Student: The target is a LexA repressor DNA-binding domain-containing protein from Halobacteriovorax sp.: MLSIYQEERLKEKKTYPKMREIGVFIRKFSREHGYAPSYRDLQDGCDISSTSVVQFYLNKMRGEGLLFYANGVSRTVRLTDDGKRIFNV

The starting antibody Fv, numbered sequentially along each chain, is: VH: QVQLVQSGAEVKKPGASVKVSCKASGYTFNTGSVHWVRQAPGQGLEWIGKIILRSGGTHFNQKFEDRATLTVDRSTSTVYMELSSLRSEDTAVYYCAKRKNVFRFYWGQGTTVTVSS VL: DIQMTQSPSSLSASVGDRVTITCRTSGNIDSDLAWYQQKPGKAPKLLIYNADTLEDAVPSRFSGSGSGTDYTLTISSLQPEDFATYYCQHSGVYYWTFGGGTKVEIK

This is the structural model for those sequences.
């Protein structure tokens, strides 16, 4: 579980607004469909220019403990309990 | 900052088609989606459908699925909504809305379409 | 798809009154709900998104609350410029749905 200090530092990052947008979209998509979004779903839903940029954000969010996914397997992204709490979903 | 400018008012006869354009300025239509909403006189807001700009994929309110077509021209940053087999009840103001982010949208100014004999 | 039931359909109130508008949804939407204000001849204007977050430059007399399936827009002290129709809106991944609207008339 992220500490209050770790959470504050995360929210100060220039990348945080897009991380939040991605987290919210993952939750919404999964709730509506019953399965995780693909990289193309994320690209379209979060106004992201390429799947390389999607990969960048997912790696960064995983490193922050906000989500996890299986490398090389489509539709495995899920928010962690910290991710759900921090993004208020 | 994105601005959406829609084409001018249209007057059509029943059975005709109308094509409304929605042009973005200051932004290239490479990603995201555009929604179309209409409002008949004295009525509420009614969602027509959306187009995903990268793929051209569309999703429609079932009510319009047989008559509505959404397309995108990326070279001019313009989306088009075409409604065919017009009836008098299609008289409405038609709005486009472009995703700014998950929560917020830019709205066009609206296009009045009047269907009358 | 989520269905939205908005109430009341219209109301009359005096300047200074507290006005409450409700929106009920057919299933849990996790606070993914927006409130729009619309004046005649104008496009809808976003007031509140994510159920309780005020859009920039929207007066603080507007507030949103609720969770799950029950949501409320409140105007704490009604002003003459608040004469308008208000809509709740849910944005699904592929679709939008709107409440039926609430027309607020000022006595």

Tutor: All structures and binding changes here are computed predictions, not laboratory measurements.

Student: The first trial makes light-chain D30Y, H90Y and V93P. What happens?

Tutor: Asp30 forms salt bridges with target Arg27 and Arg31, and His90 grazes Glu32. Val93 rests against target Phe25, Lys28, Phe29, Glu32 and His33, with a backbone hydrogen bond to Glu32. The variant is predicted to bind worse, and its placement is uncertain. Proline may disturb that backbone bond, but any of the mutations could be responsible.

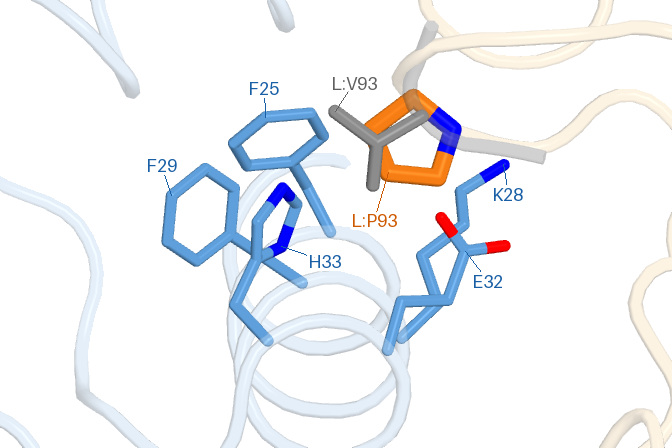
Light-chain V93P, old side chain gray and new orange, with target Phe25, Lys28, Phe29, Glu32 and His33 in blue. The close-ups each come from a single predicted structure, whose polar contacts are dashed; a bond that most other predictions lack is treated as absent in the text.

Student: What about heavy-chain K98R? Lys98 just reaches target Asp47.

Tutor: The modelled interaction gets weaker, with no reliable pose. Since the charge is unchanged, side-chain shape probably matters.

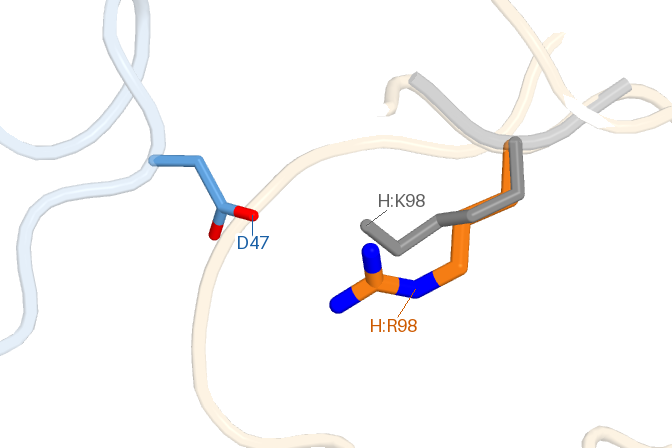
Heavy-chain K98R beside target Asp47.

Student: Next come light-chain N50G, S91K and V93T. Asn50 grazes target Arg20, Ser91 makes a backbone hydrogen bond to Lys28, and Val93 covers the target's Phe25 patch.

Tutor: Predicted binding is about the same, so the starting design remains our template. Lys91 keeps the backbone bond, while Thr93 touches both target phenylalanines and hydrogen-bonds to Glu32. Threonine's valine-like shape may explain the tolerance.

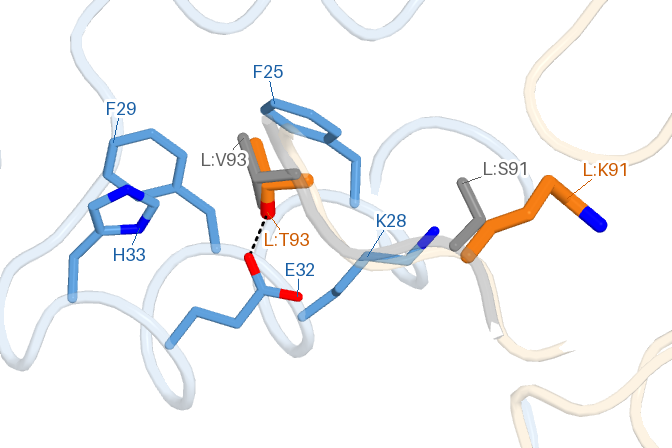
Light-chain V93T and S91K with target Phe25, Lys28, Phe29 and Glu32.

Student: And heavy-chain R54K, where arginine leans on target Gln43?

Tutor: It is predicted to weaken binding. Without a dependable pose, the contacts cannot say why.

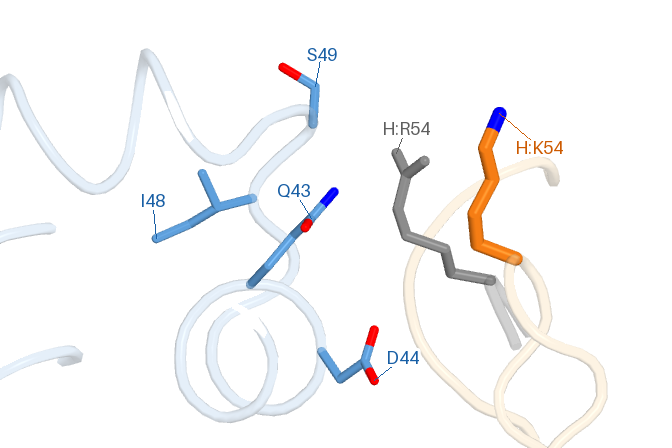
Heavy-chain R54K, overlaid on the earlier pose, near target Gln43 and Asp44.

Student: Take heavy-chain N101Q with light-chain G92D and Y94P. Asn101 skims target Glu21, Gly92 skims Lys28 and Glu32, and Tyr94 lies against His33.

Tutor: This design is predicted to bind far worse and cannot be placed confidently. Proline removes an aromatic ring, and aspartate might repel target Glu32.

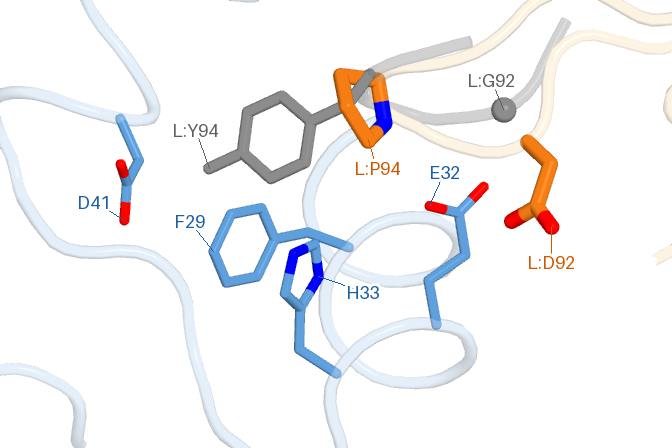
Light-chain Y94P and G92D, overlaid on the earlier pose, near target Glu32 and His33.

Student: How about heavy-chain R54G with light-chain N28K and D30G? Arg54 touches target Gln43, Asn28 brushes Arg31, and Asp30 pairs with Arg27 and Arg31.

Tutor: The modelled interaction hardly changes in strength, and the template stays. Asp30's salt bridges vanish, but heavy-chain Ser33 and Lys50 gain hydrogen bonds to target Asp47 and the Asp44 backbone, respectively, perhaps compensating.

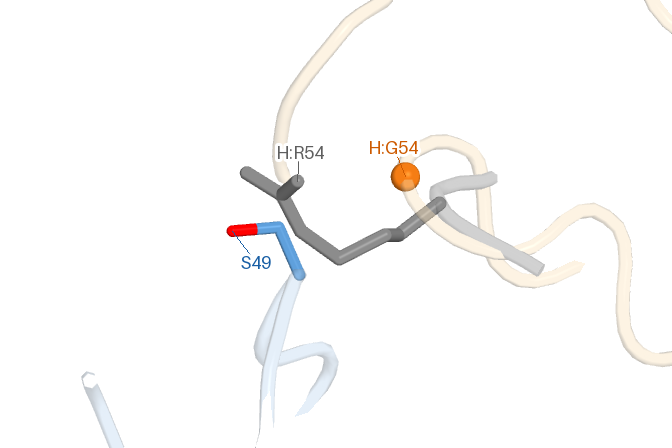
Heavy-chain R54G near target Ser49, with the old binder overlaid on the new pose.

Student: Now light-chain T53D, S91R and G92S. Thr53 has no steady contact, Ser91 bonds to target Lys28, and Gly92 grazes Lys28 and Glu32.

Tutor: Together they are predicted to boost binding, and this becomes the template. Asp53 forms a salt bridge with target Arg20, Arg91 retains the backbone bond, and Ser92 hydrogen-bonds to Glu32. The added polar contacts plausibly help, though no mutation is tested alone.

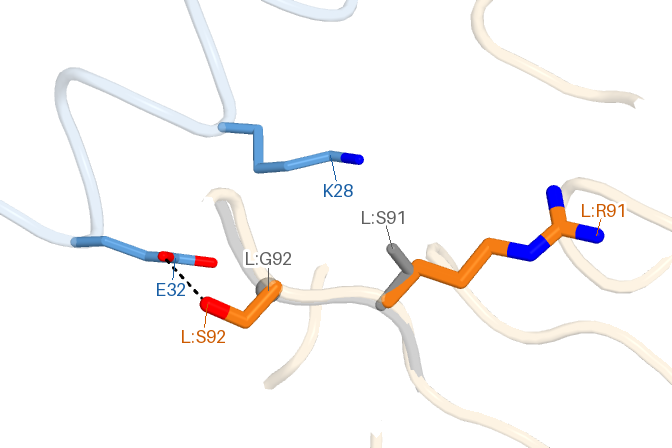
Light-chain G92S and S91R with target Lys28 and Glu32.

Student: What of heavy-chain G32L and I52Y with light-chain R91Q? Gly32 brushes target Asp47, Ile52 sits against Asp44, and Arg91 bonds to Lys28.

Tutor: The modelled interaction gets much weaker, leaving the pose unclear. The larger heavy-chain side chains may crowd the target's acidic stretch.

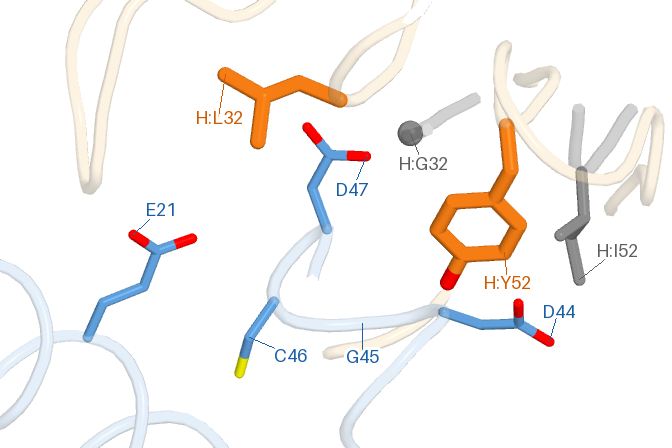
Heavy-chain G32L and I52Y near target Asp44 and Asp47.

Student: Consider heavy-chain R54Y and V102R with light-chain D32L. Arg54 now forms a salt bridge with target Asp44, Val102 contacts Glu21 and Cys46, and Asp32 pairs with Lys28.

Tutor: They are predicted to diminish binding sharply. No trustworthy pose emerges, but removing salt-bridge partners or squeezing arginine into valine's space could be costly.

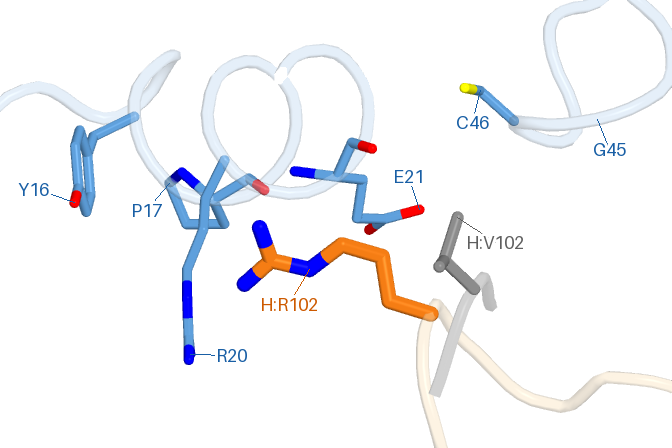
Heavy-chain V102R, overlaid on the earlier pose, near target Arg20, Glu21 and Cys46.

Student: And heavy-chain R99T? Arg99 lies against target Asp47 in a salt bridge.

Tutor: This mutation is predicted to strengthen binding greatly and joins the template. Thr99 only brushes target Asp47, heavy-chain Arg54 settles against Asp44, and light-chain Ser92 loses its hydrogen bond. These contacts don't readily explain the gain; perhaps a smaller residue lets the loop fit more comfortably.

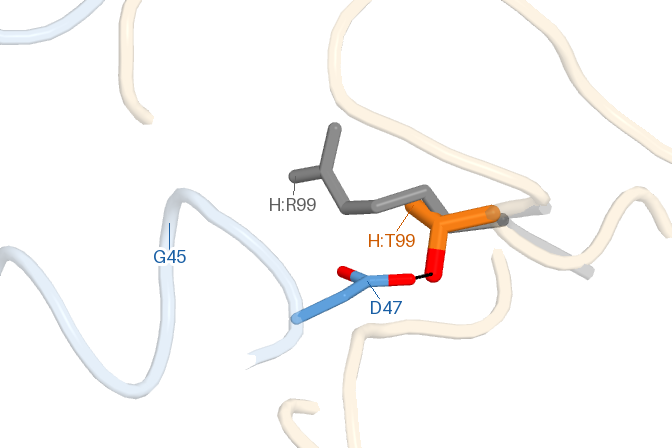
Heavy-chain R99T with target Gly45 and Asp47.

Student: Next is heavy-chain G57K with light-chain D30Y and W96L. Only Asp30 steadily contacts the target, at Arg27 and Arg31.

Tutor: The variant is predicted to bind better, so all three carry forward. Tyr30 gives up the salt bridges but lies against target Arg31, while Lys57 and Leu96 make no steady contact. An aromatic ring can suit arginine's flat end, though the other mutations may act indirectly.

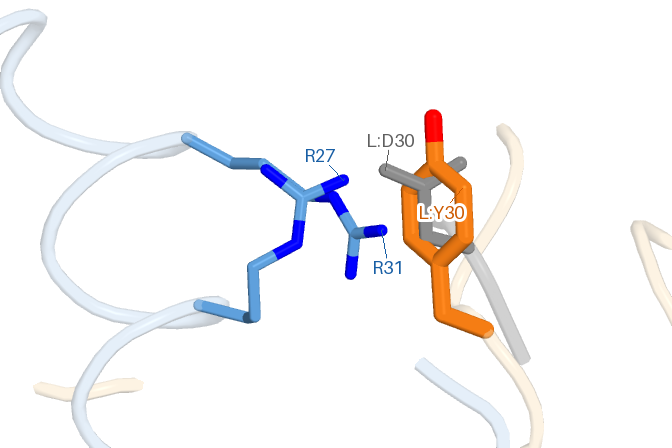
Light-chain D30Y with target Arg27 and Arg31.

Student: What about heavy-chain R54N and N101Y with light-chain S31N? Arg54 pairs with target Asp44, Asn101 rests on Glu21, and Ser31 grazes Asn88.

Tutor: Binding is predicted to be far worse, with no clear placement. Losing the charge pair or adding bulk beside target Glu21 could explain it.

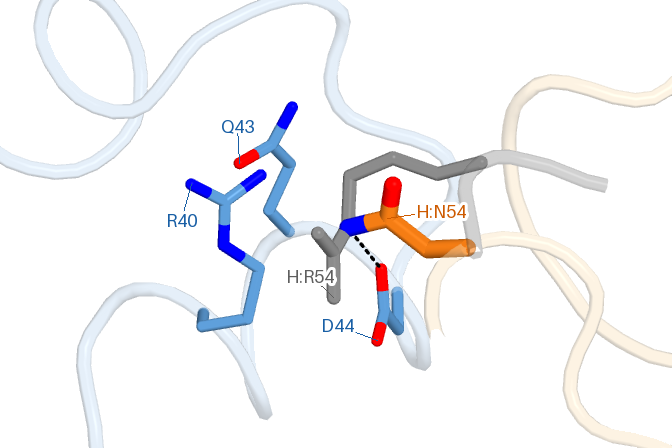
Heavy-chain R54N with target Arg40, Gln43 and Asp44.

Student: Then light-chain D53T, V93L and Y94Q? Asp53 pairs with target Arg20, Val93 covers the Phe25 patch, and Tyr94 touches and hydrogen-bonds to His33.

Tutor: The modelled interaction gets weaker. Leu93 keeps valine's contacts, but Thr53 offers target Arg20 only a hydrogen bond, and Gln94 scarcely reaches His33. Those losses are the likelier causes.

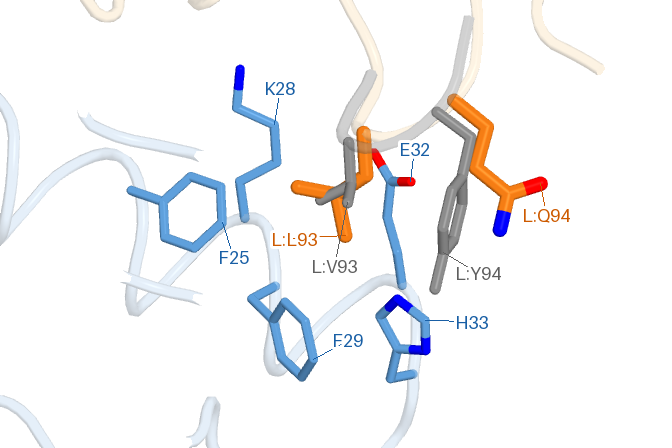
Light-chain V93L and Y94Q with target Phe25, Phe29 and His33.

Student: How do heavy-chain V102L and light-chain Y30V and S92D fare? Val102 contacts target Glu21, Val24 and Cys46, Tyr30 lies on Arg31, and Ser92 skims Lys28 and Glu32.

Tutor: They are predicted to weaken binding greatly. Leu102 trades target Cys46 for Phe25, Val30 still touches Arg31, and heavy-chain Phe103 loses Arg20. Asp92 presses against target Glu32, so charge repulsion probably contributes.

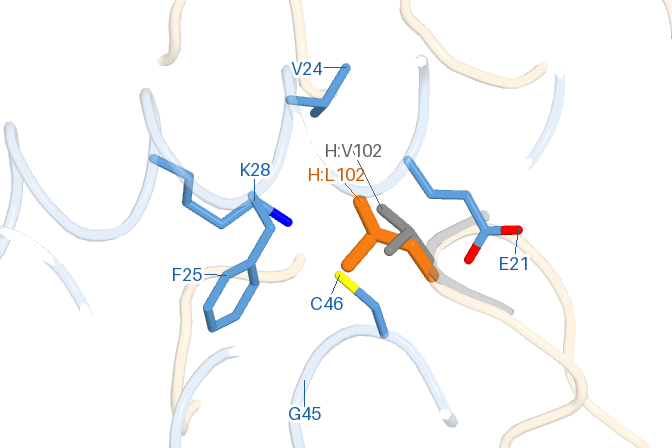
Heavy-chain V102L with target Glu21, Val24, Phe25 and Cys46.

Student: And light-chain S31T, where serine grazes target Asn88?

Tutor: Predicted binding is essentially unchanged, and the template stands. Threonine makes the same marginal contact, apparently adding little.

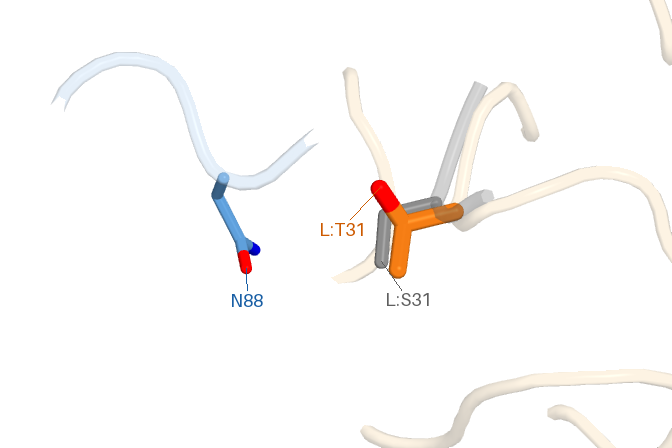
Light-chain S31T beside target Asn88.

Student: Take heavy-chain R54E with light-chain S92N and V93I. Arg54 pairs with target Asp44 near Arg40, Ser92 brushes Lys28 and Glu32, and Val93 sits on the Phe25 patch.

Tutor: The modelled interaction gets far weaker, and the pose is unresolved. Glutamate might be repelled by target Asp44, though the light-chain mutations could also matter.

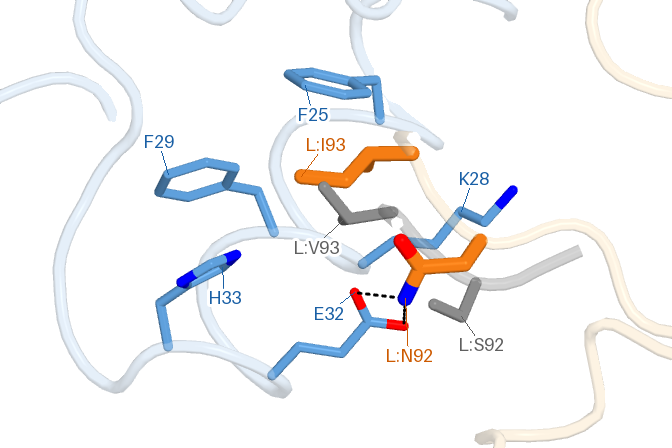
Light-chain V93I and S92N with target Phe25, Lys28, Phe29 and Glu32.

Student: What about heavy-chain I52R with light-chain R91F and Y94R? Ile52 touches target Asp44, Arg91 bonds to Lys28, and Tyr94 bonds to His33.

Tutor: This set is predicted to diminish binding severely. Phe91 keeps the backbone bond, but Arg94 touches target His33 without hydrogen bonding, and Arg52 merely grazes Asp41. Heavy-chain Arg54 also stops packing against target Asp44, suggesting a disturbed fit there.

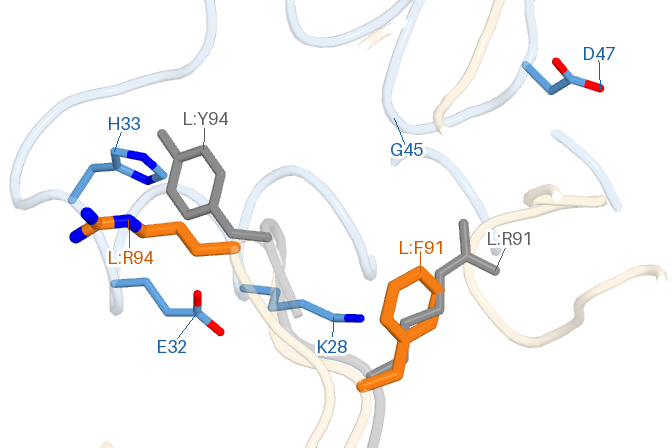
Light-chain Y94R and R91F with target Lys28, Glu32 and His33.

Student: Which design comes out best?

Tutor: The template with heavy-chain G57K and R99T and light-chain D30Y, T53D, S91R, G92S and W96L. It has a confidently modelled interface and is predicted to bind far better than the start: VH: QVQLVQSGAEVKKPGASVKVSCKASGYTFNTGSVHWVRQAPGQGLEWIGKIILRSGKTHFNQKFEDRATLTVDRSTSTVYMELSSLRSEDTAVYYCAKTKNVFRFYWGQGTTVTVSS VL: DIQMTQSPSSLSASVGDRVTITCRTSGNIYSDLAWYQQKPGKAPKLLIYNADDLEDAVPSRFSGSGSGTDYTLTISSLQPEDFATYYCQHRSVYYLTFGGGTKVEIK

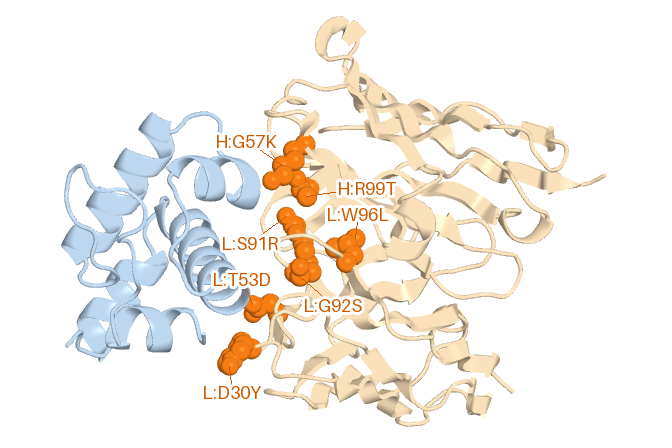
The final complex, target pale blue and binder pale orange, with mutated side chains as orange spheres.

Student: So what does this target want from a binder?

Tutor: On the light chain, the predictions favor acidic Asp32 and Asp53 facing target Lys28 and Arg20, compact Val93 on the Phe25 and Phe29 patch, and aromatic Tyr30 and Tyr94 against Arg31 and His33. Position 91 keeps its backbone bond with varied side chains.

On the heavy chain, they favor Ile52 and Arg54 at target Asp44, Thr31 and Lys98 at Asp47, and hydrophobic Val102 and Phe103 around Glu21 and Val24. The clearest single gain comes from small threonine replacing arginine at 99, despite the lost salt bridge.

They disfavor even the conservative heavy-chain swaps K98R and R54K. More tentatively, since these mutations come in groups, avoid aspartate at light-chain 92, proline at light-chain 93, losing light-chain Tyr94, and extra bulk at heavy-chain 32, 52, 101 or 102.